# Fitting a helical minibinder to a cupin barrel

On the surface of a Cupin 2 conserved barrel domain protein from the Patescibacteria group, a tyrosine sits where a short strand runs into a histidine-rich loop. A 67-residue minibinder was modelled against this site, reaching the tyrosine with both of its helices.

Target sequence: MHEPAPEELWRRKLVDEGFDNVYIWRDAPHAEYHDHSHPFTSAHIILDGEMRVVSEKEGRILRPGDRMDVIAGTIHSVAMGDEGCRYIVAEKH

Starting binder: SLAEIIFAFQISYLLEMISINRDSFIRKLEKAKSEEDREEQTKIFLAQMKIAEEQYEIFLEEFLAQQ

Backbone model:
């Protein structure tokens, strides 16, 4: 039996939670996304590197294994760490 | 079809994130204090755009595999 990769386990869990679009994303070192929002709720699970998220004036540094959900309509900004960031993104439309 | 819907969502997200990243880059250029700072910000932006192009190709390949 082939043991599923950690990413596949998360994909199955997120689909069970009602997320309808799940994929792996990565960003270059120091990449930034200024304040923005989406009309959908999103989940982010960090696989490698670091991601800093500022949401509702609260900053969090996310490291491998951390999860952060952003509720639809919530304004947030994102900056990637010195080694970039690889993470799972899931969307609930 | 389901494949078309999934691809549409993936492309929509990709284009939105490209737009936000481009706007972030423009803001960095507006604040740049030297030509060296502008060159560094440009390098970061171009690296990010290359990654976005690669992501587009992955989504496209997944879509075409469903046809």
């Amino acid at each position: 039996m082939h043991e599923p990769a950690p990413e596949e386990l998360w994909r199955r869990k997120l689909v069970d939670e009602g997320f309808d679009n799940v994929y792996i994303w990565r960003d270059a070192p120091h990449a930034e996304y200024h304040d923005h929002s989406h009309p959908f709720t999103s989940a982010h699970i960090i696989l490698d590197g670091e991601m800093r998220v500022v949401s509702e004036k609260e900053g969090r540094i996310l490291r491998p294994g951390d999860r952060m959900d952003v509720i639809a309509g919530t304004i947030h900004s994102v900056a990637m760490g010195d080694e970039g960031c690889r993470y799972i993104v899931a969307e609930k439309h | 079809s389901l494949a078309e819907i999934i691809f549409a969502f993936q492309i929509s997200y990709l284009l939105e994130m490209i737009s936000i990243n481009r706007d972030s880059f423009i803001r960095k250029l507006e604040k740049a204090k030297s030509e060296e700072d502008r060159e560094e910000q440009t390098k970061i932006f171009l690296a990010q755009m290359k990654i976005a192009e690669e992501q587009y190709e992955i989504f496209l390949e997944e879509f075409l595999a469903q046809q």

That tyrosine is the target's Y33. The binder's first helix lay across it, the neighbouring loop, and the target's aromatic Y23 and W25, while the second helix covered the target from W25 to A31. Each design was made by mutating the best one so far, called the parent. All structures and changes in binding described here were predicted, not measured.

## The aromatic patch and the surroundings of Y33

F9I/Y13F seemed to leave predicted affinity intact. On the first helix, isoleucine at position 9 still rested against the target's H93, and phenylalanine at 13 kept the tyrosine's contacts with target residues Y23, W25, H38 and F40. The binder's M17 also picked up W25. The ring at 13 probably mattered more than its hydroxyl, but with no clear gain, the starting design remained the parent.

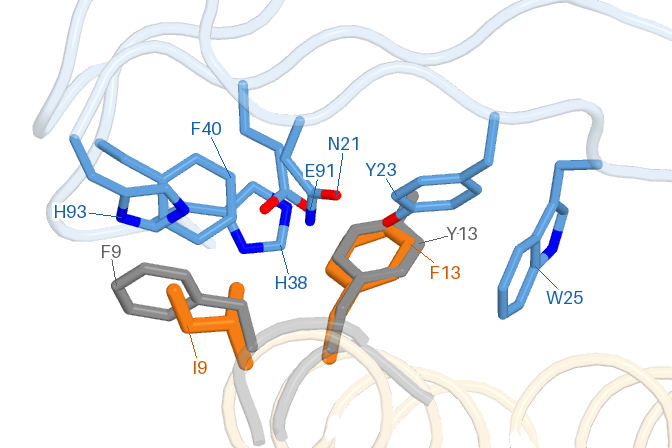
F9I/Y13F beside target residues Y23, W25, H38, F40 and H93, with old side chains in gray, new ones in orange and the target's in blue. These views use one predicted model apiece and draw its polar contacts as dashes; the description keeps to bonds found in a majority of the models.

Introduced into the second helix, Q48L gave a predicted affinity that was severely compromised. The glutamine had hydrogen-bonded to the target's D27, Y33 and A28 backbone while lying against D27 and A31. With leucine, the binder could not be placed reliably on the target. Leucine is similar in size but has no amide, so the missing hydrogen bonds are the likely cause. Q48 stayed.

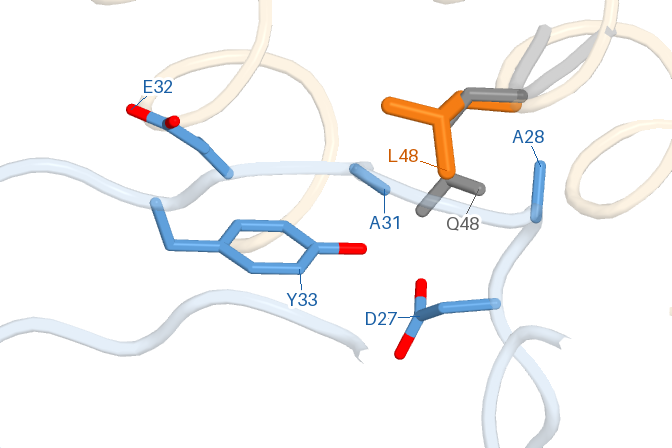
Q48L laid onto the parent's pose, near target residues D27, A28, A31 and Y33.

The S24N substitution sharply reduced modelled affinity for the target and was dropped. From the first helix, serine had touched the target's E32 and hydrogen-bonded to the backbone of both E32 and H34. The variant had no dependable bound structure. A side chain so close to the target's main chain may have little room to grow longer.

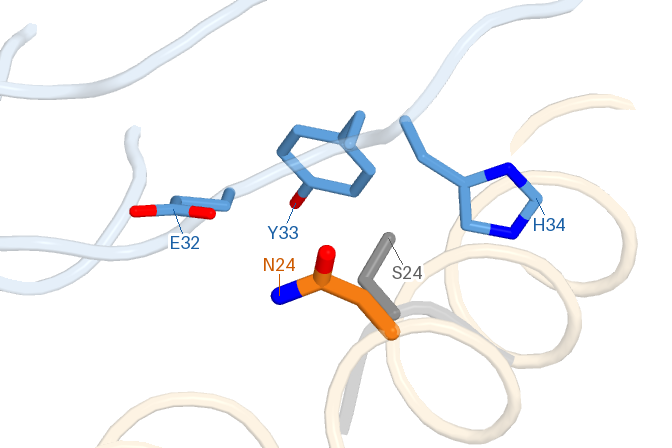
S24N next to target residues E32, Y33 and H34.

Against the target, the I20L variant was predicted to perform far worse than the parent. Isoleucine had nestled among the target's Y33, H34 and H36, and leucine left the binding arrangement uncertain. The two are equally large and similarly hydrophobic, differing in where they branch, which suggests that this spot selects for shape. Isoleucine was retained.

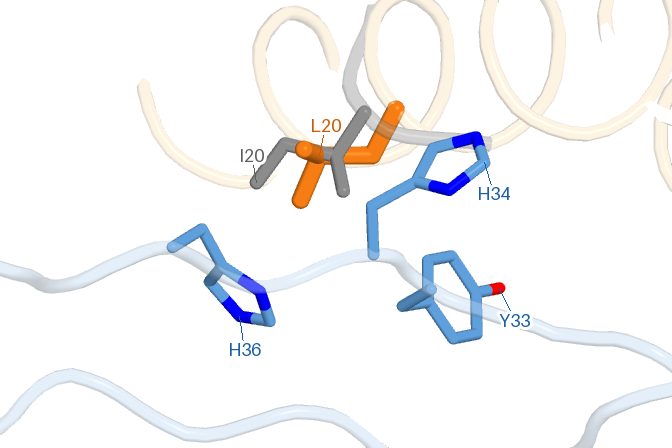
I20L among target residues Y33, H34 and H36.

For the S24T variant, binding was expected to be stronger than the parent's. Threonine kept the hydrogen bond to the target's H34 backbone and the packing against E32, though it lost the bond to the E32 backbone. The contacts alone don't explain the gain. Unlike asparagine, threonine preserves serine's short reach and hydroxyl, and its extra methyl may have made a snugger fit. This design became the parent.

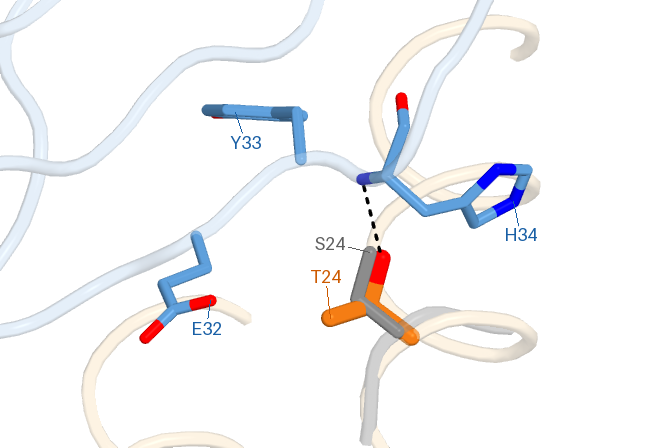
S24T next to target residues E32, Y33 and H34.

## Where both helices meet the strands

Predicted binding after I20T/I51Q was much weaker, and the pair was discarded. In the parent, I20 had lain against the target's Y33, H34 and H36, and I51 against its R26, D27 and A28. No convincing complex emerged for the variant. Both mutations put polar groups where hydrocarbon had been packed, and either could have been responsible.

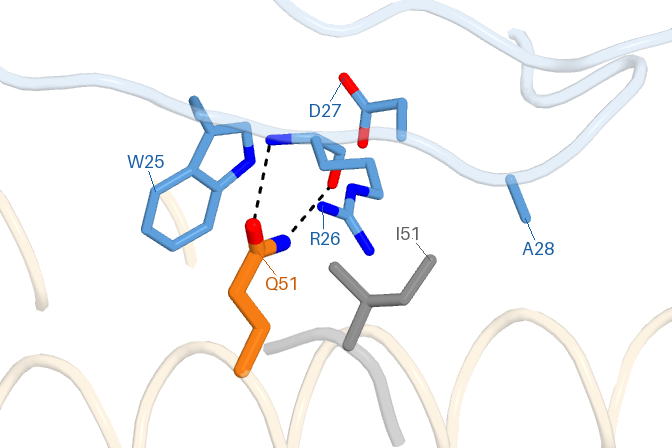
I51Q alongside target residues W25, R26, D27 and A28.

N21T/A52M appeared to enhance computed affinity. The binder's N21 had leaned on the target's Y33, which threonine only grazed. Meanwhile, position 52 on the second helix went from having no consistent contact to reaching Y33 with a long, flexible methionine. Covering the ring from there may have suited it better, although neither mutation was tested alone. Both were carried forward.

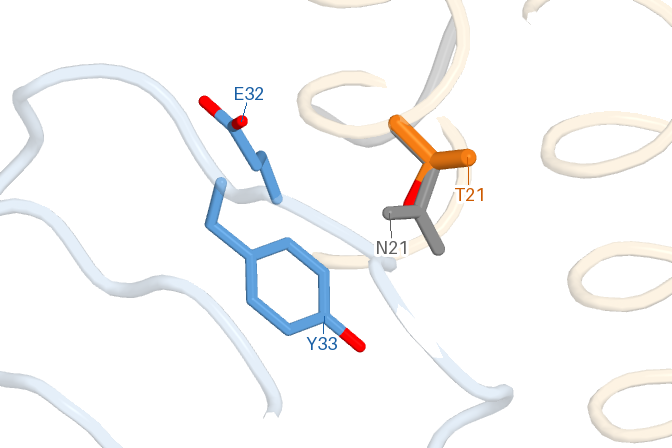
The binder's N21T near target residues E32 and Y33.

Introduced into this new parent, T21I gave a much lower predicted affinity. Isoleucine restored packing against the target's Y33, and the binder's I51 and M52 gained contacts with target D27 and W25, respectively. However, the binder's Q48 lost its hydrogen bond and packing with D27, along with its bond to the target's A28 backbone. Extra hydrophobic bulk beside Y33 may have displaced that polar anchor, at a cost the new packing could not repay. T21 stayed.

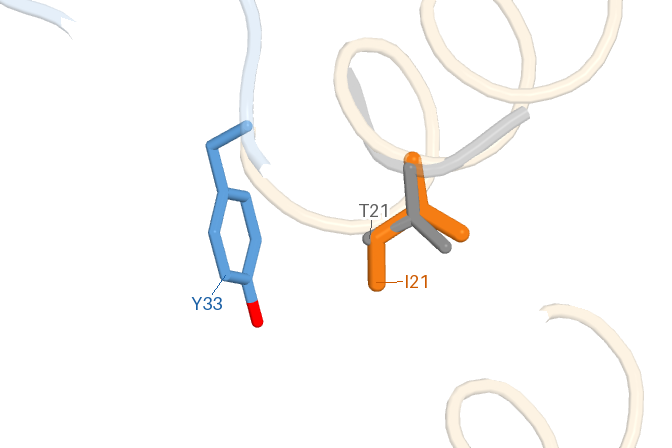
T21I beside the target's Y33.

The I6G/I51T substitutions greatly reduced predicted affinity and were not kept. Binder position 6 only brushed the target's N21 before and after, but at 51, packing against target R26 and A28 dwindled to glancing contact. The binder's Q48 let go of target D27, and its R27 lost a hydrogen bond to target H34. New contacts from binder M52 to target W25 and from binder Q55 to the target's R26 backbone evidently did not compensate. The smaller threonine may have loosened the fit, though glycine could also have destabilized the first helix.

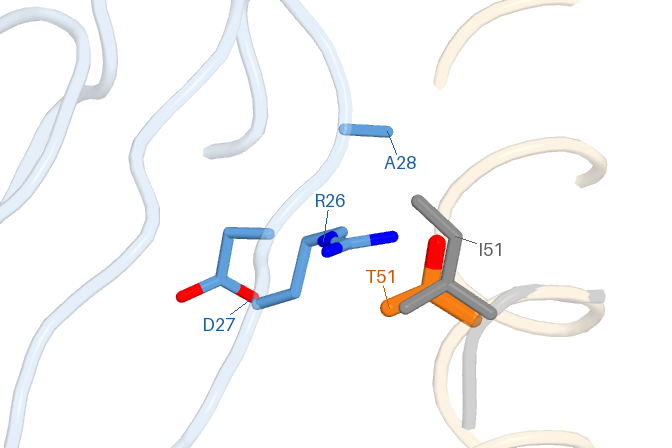
I51T facing target residues R26, D27 and A28.

## The histidine loop and the W25 face

Against the target, the D23E variant performed on par with the parent in the predictions. Either acid rested against the target's H34, although with glutamate the binder's R27 lost its hydrogen bond to that histidine. That bond therefore looked dispensable. The parent was unchanged.

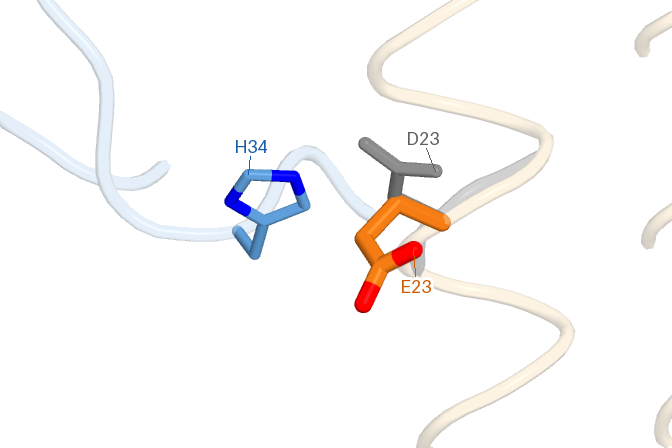
D23E beside the target's H34.

For the M17Q variant, expected binding was level with the parent's. Glutamine lay across the target's W25 and Y33 as methionine had, while the binder's E16 and T24 added packing against target H38 and H34, respectively. An unbranched side chain of similar length apparently served here even with a polar tip. M17 was kept.

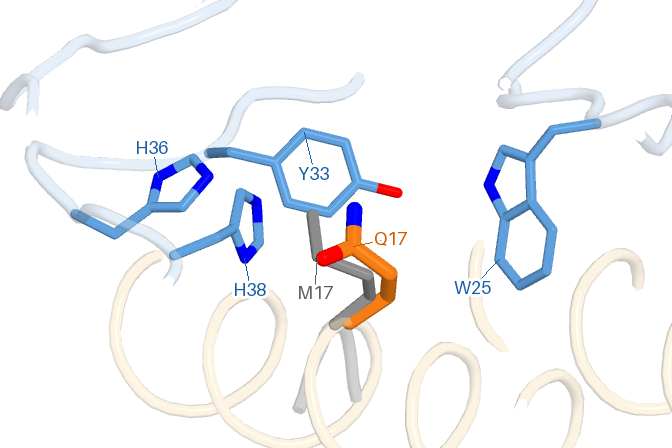
M17Q with target residues W25, Y33, H36 and H38.

Modelled binding after L14K/Q55A was far weaker. Lysine kept leucine's contact with the target's W25 and added Y23. Alanine also touched W25, but could not make glutamine's hydrogen bond to the target's I24 backbone. Along the first helix, F9, Q10 and Y13 lost their respective contacts with target H93, Y23 and W25. A charge on the aromatic face, the missing hydrogen bond, or both may have unseated this end of the binder. Neither mutation went forward.

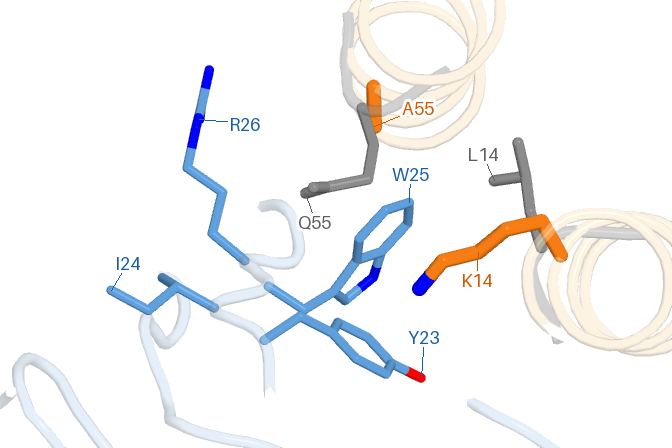
L14K/Q55A over target residues Y23, I24, W25 and R26.

## Around the rim of the site

A47V seemed to leave computed affinity where it was. Alanine had hardly reached the target's A28, and the larger valine made proper contact. That small patch of added packing apparently counted for little, and the parent stood.

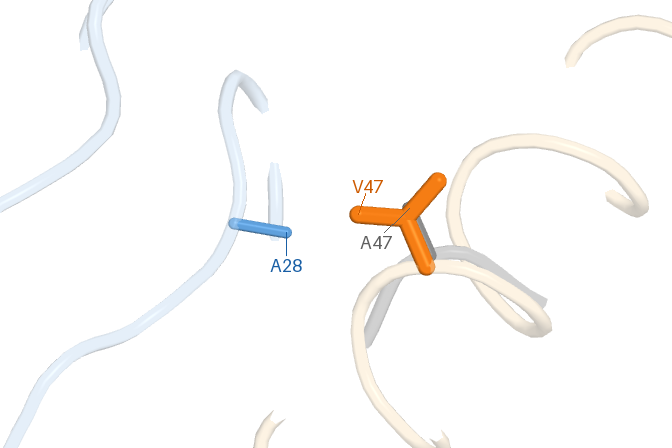
A47V next to the target's A28.

Introduced into the binder, F59A gave a predicted affinity that was conserved. Removing the ring ended this position's contacts with the target's Y23 and W25, and the binder's Q55 switched its backbone partner from target I24 to R26. Such tolerance may reflect the first helix already covering both aromatic residues. With nothing gained, F59 remained.

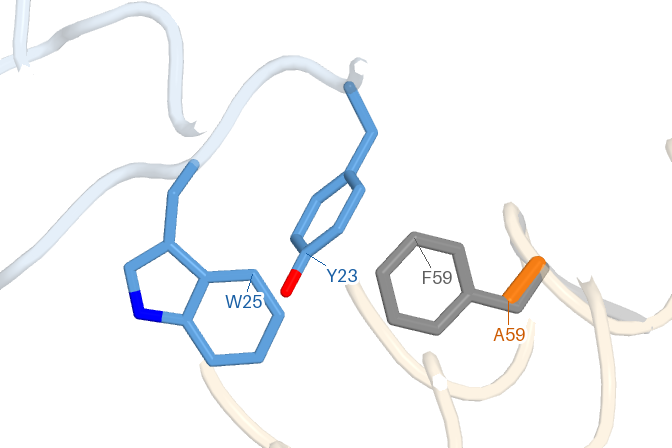
F59A near target residues Y23 and W25.

The E16D substitution was neutral with respect to predicted affinity and was not adopted. Glutamate had hydrogen-bonded to the target's H38, whereas aspartate, a carbon shorter, made no lasting contact. Water can often replace such a partner at a protein's surface, which may be why the loss cost so little.

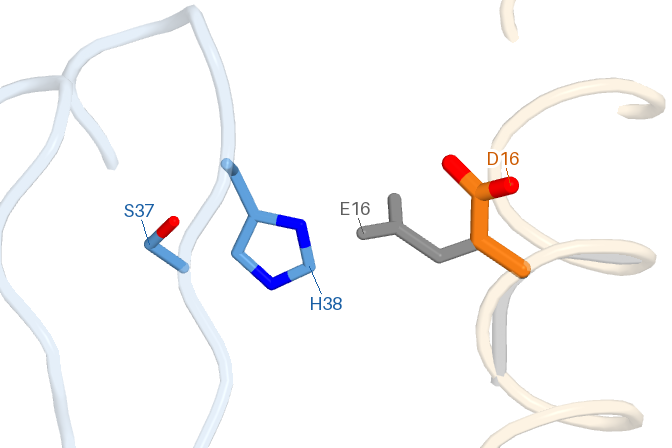
E16D near target residues S37 and H38.

Against the target, the E54Q variant was computed to do about as well as the parent. Removing the charge broke a salt bridge with the target's R26, and glutamine found no steady partner. The attraction had perhaps only just repaid the cost of drawing the charges away from water. The parent kept E54.

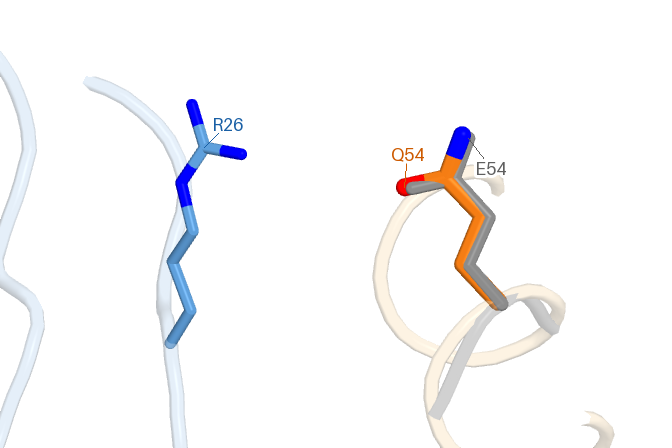
E54Q opposite the target's R26.

## From the A28 turn to the Y23 strand

For the I20T/Q48N variant, binding was expected to be much weaker than the parent's. Threonine still touched the target's Y33 and H36 but no longer H34. Asparagine retained the bond to the target's A28 backbone and the contact with A31, yet lost the hydrogen bonds to D27 and Y33 and the packing against D27, which the binder's I51 now touched. Both replacements were smaller and probably fell short of their partners, though their effects could not be separated. The design was set aside.

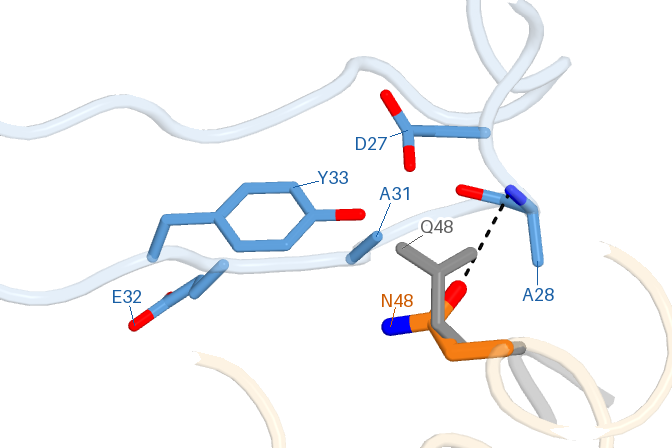
Q48N among target residues D27, A28, A31 and Y33.

Predicted binding after Q10R was stronger. Glutamine had simply rested on the target's Y23. Arginine kept that contact and extended to hydrogen-bond with the target's N21 and V22 backbone, while the binder's I6 settled against that same N21. Arginine likely suited this strand because its long stem could lie on the ring while its tip donated hydrogen bonds farther along. The mutation was kept.

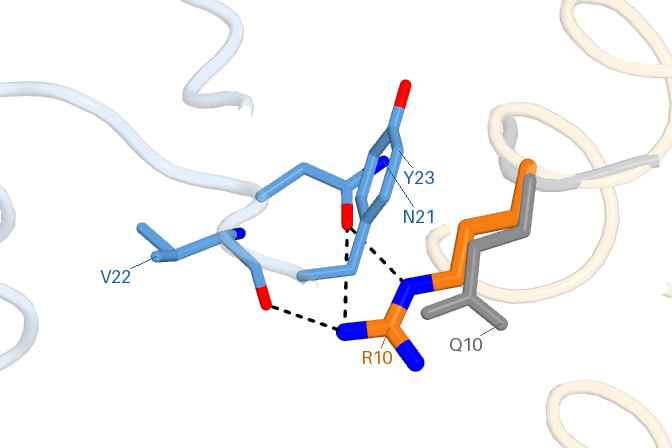
Q10R alongside target residues N21, V22 and Y23.

## The whole interface

The best design carried Q10R/N21T/S24T/A52M. It was predicted to bind far better than the starting binder, and its interface was modelled with confidence.

Final binder: SLAEIIFAFRISYLLEMISITRDTFIRKLEKAKSEEDREEQTKIFLAQMKIMEEQYEIFLEEFLAQQ

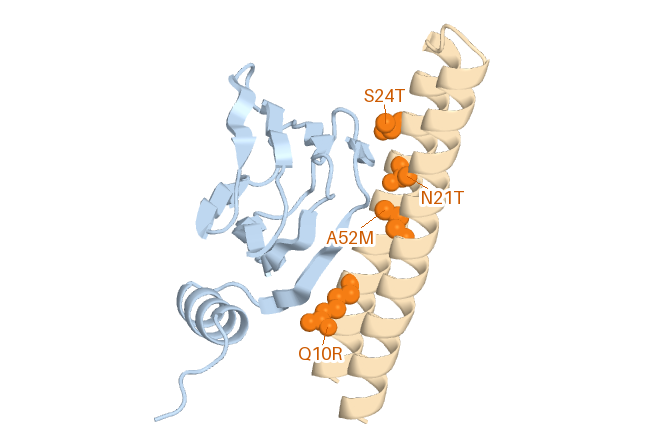
The final complex, with the target in pale blue, the binder in pale orange and the side chains of Q10R/N21T/S24T/A52M as orange spheres.

Around the target's Y33, the predictions favored a precise fit: isoleucine at binder position 20, a compact hydroxyl at 24 with threonine preferred, and glutamine at 48 to link the target's D27, A28 and Y33. They also favored the binder's T21 and M52 as a pair. On the target's Y23 and W25 face, they favored arginine at binder position 10, in designs that kept an aromatic ring at 13, leucine at 14 and glutamine at 55, with I51 packed farther along the strand.

The changes tried at binder positions 9, 16, 17, 23, 47, 54 and 59 made little predicted difference, even when they erased a salt bridge or an aromatic contact. The predictions went against leucine at 20 or 48, isoleucine at 21 and asparagine at 24, and also against L14K/Q55A and the pairs that made 20 or 51 polar. Above all, they favored keeping the close fit around the target's Y33 and the hydrogen bonds of the binder's Q48, and adding contacts only where those stayed undisturbed.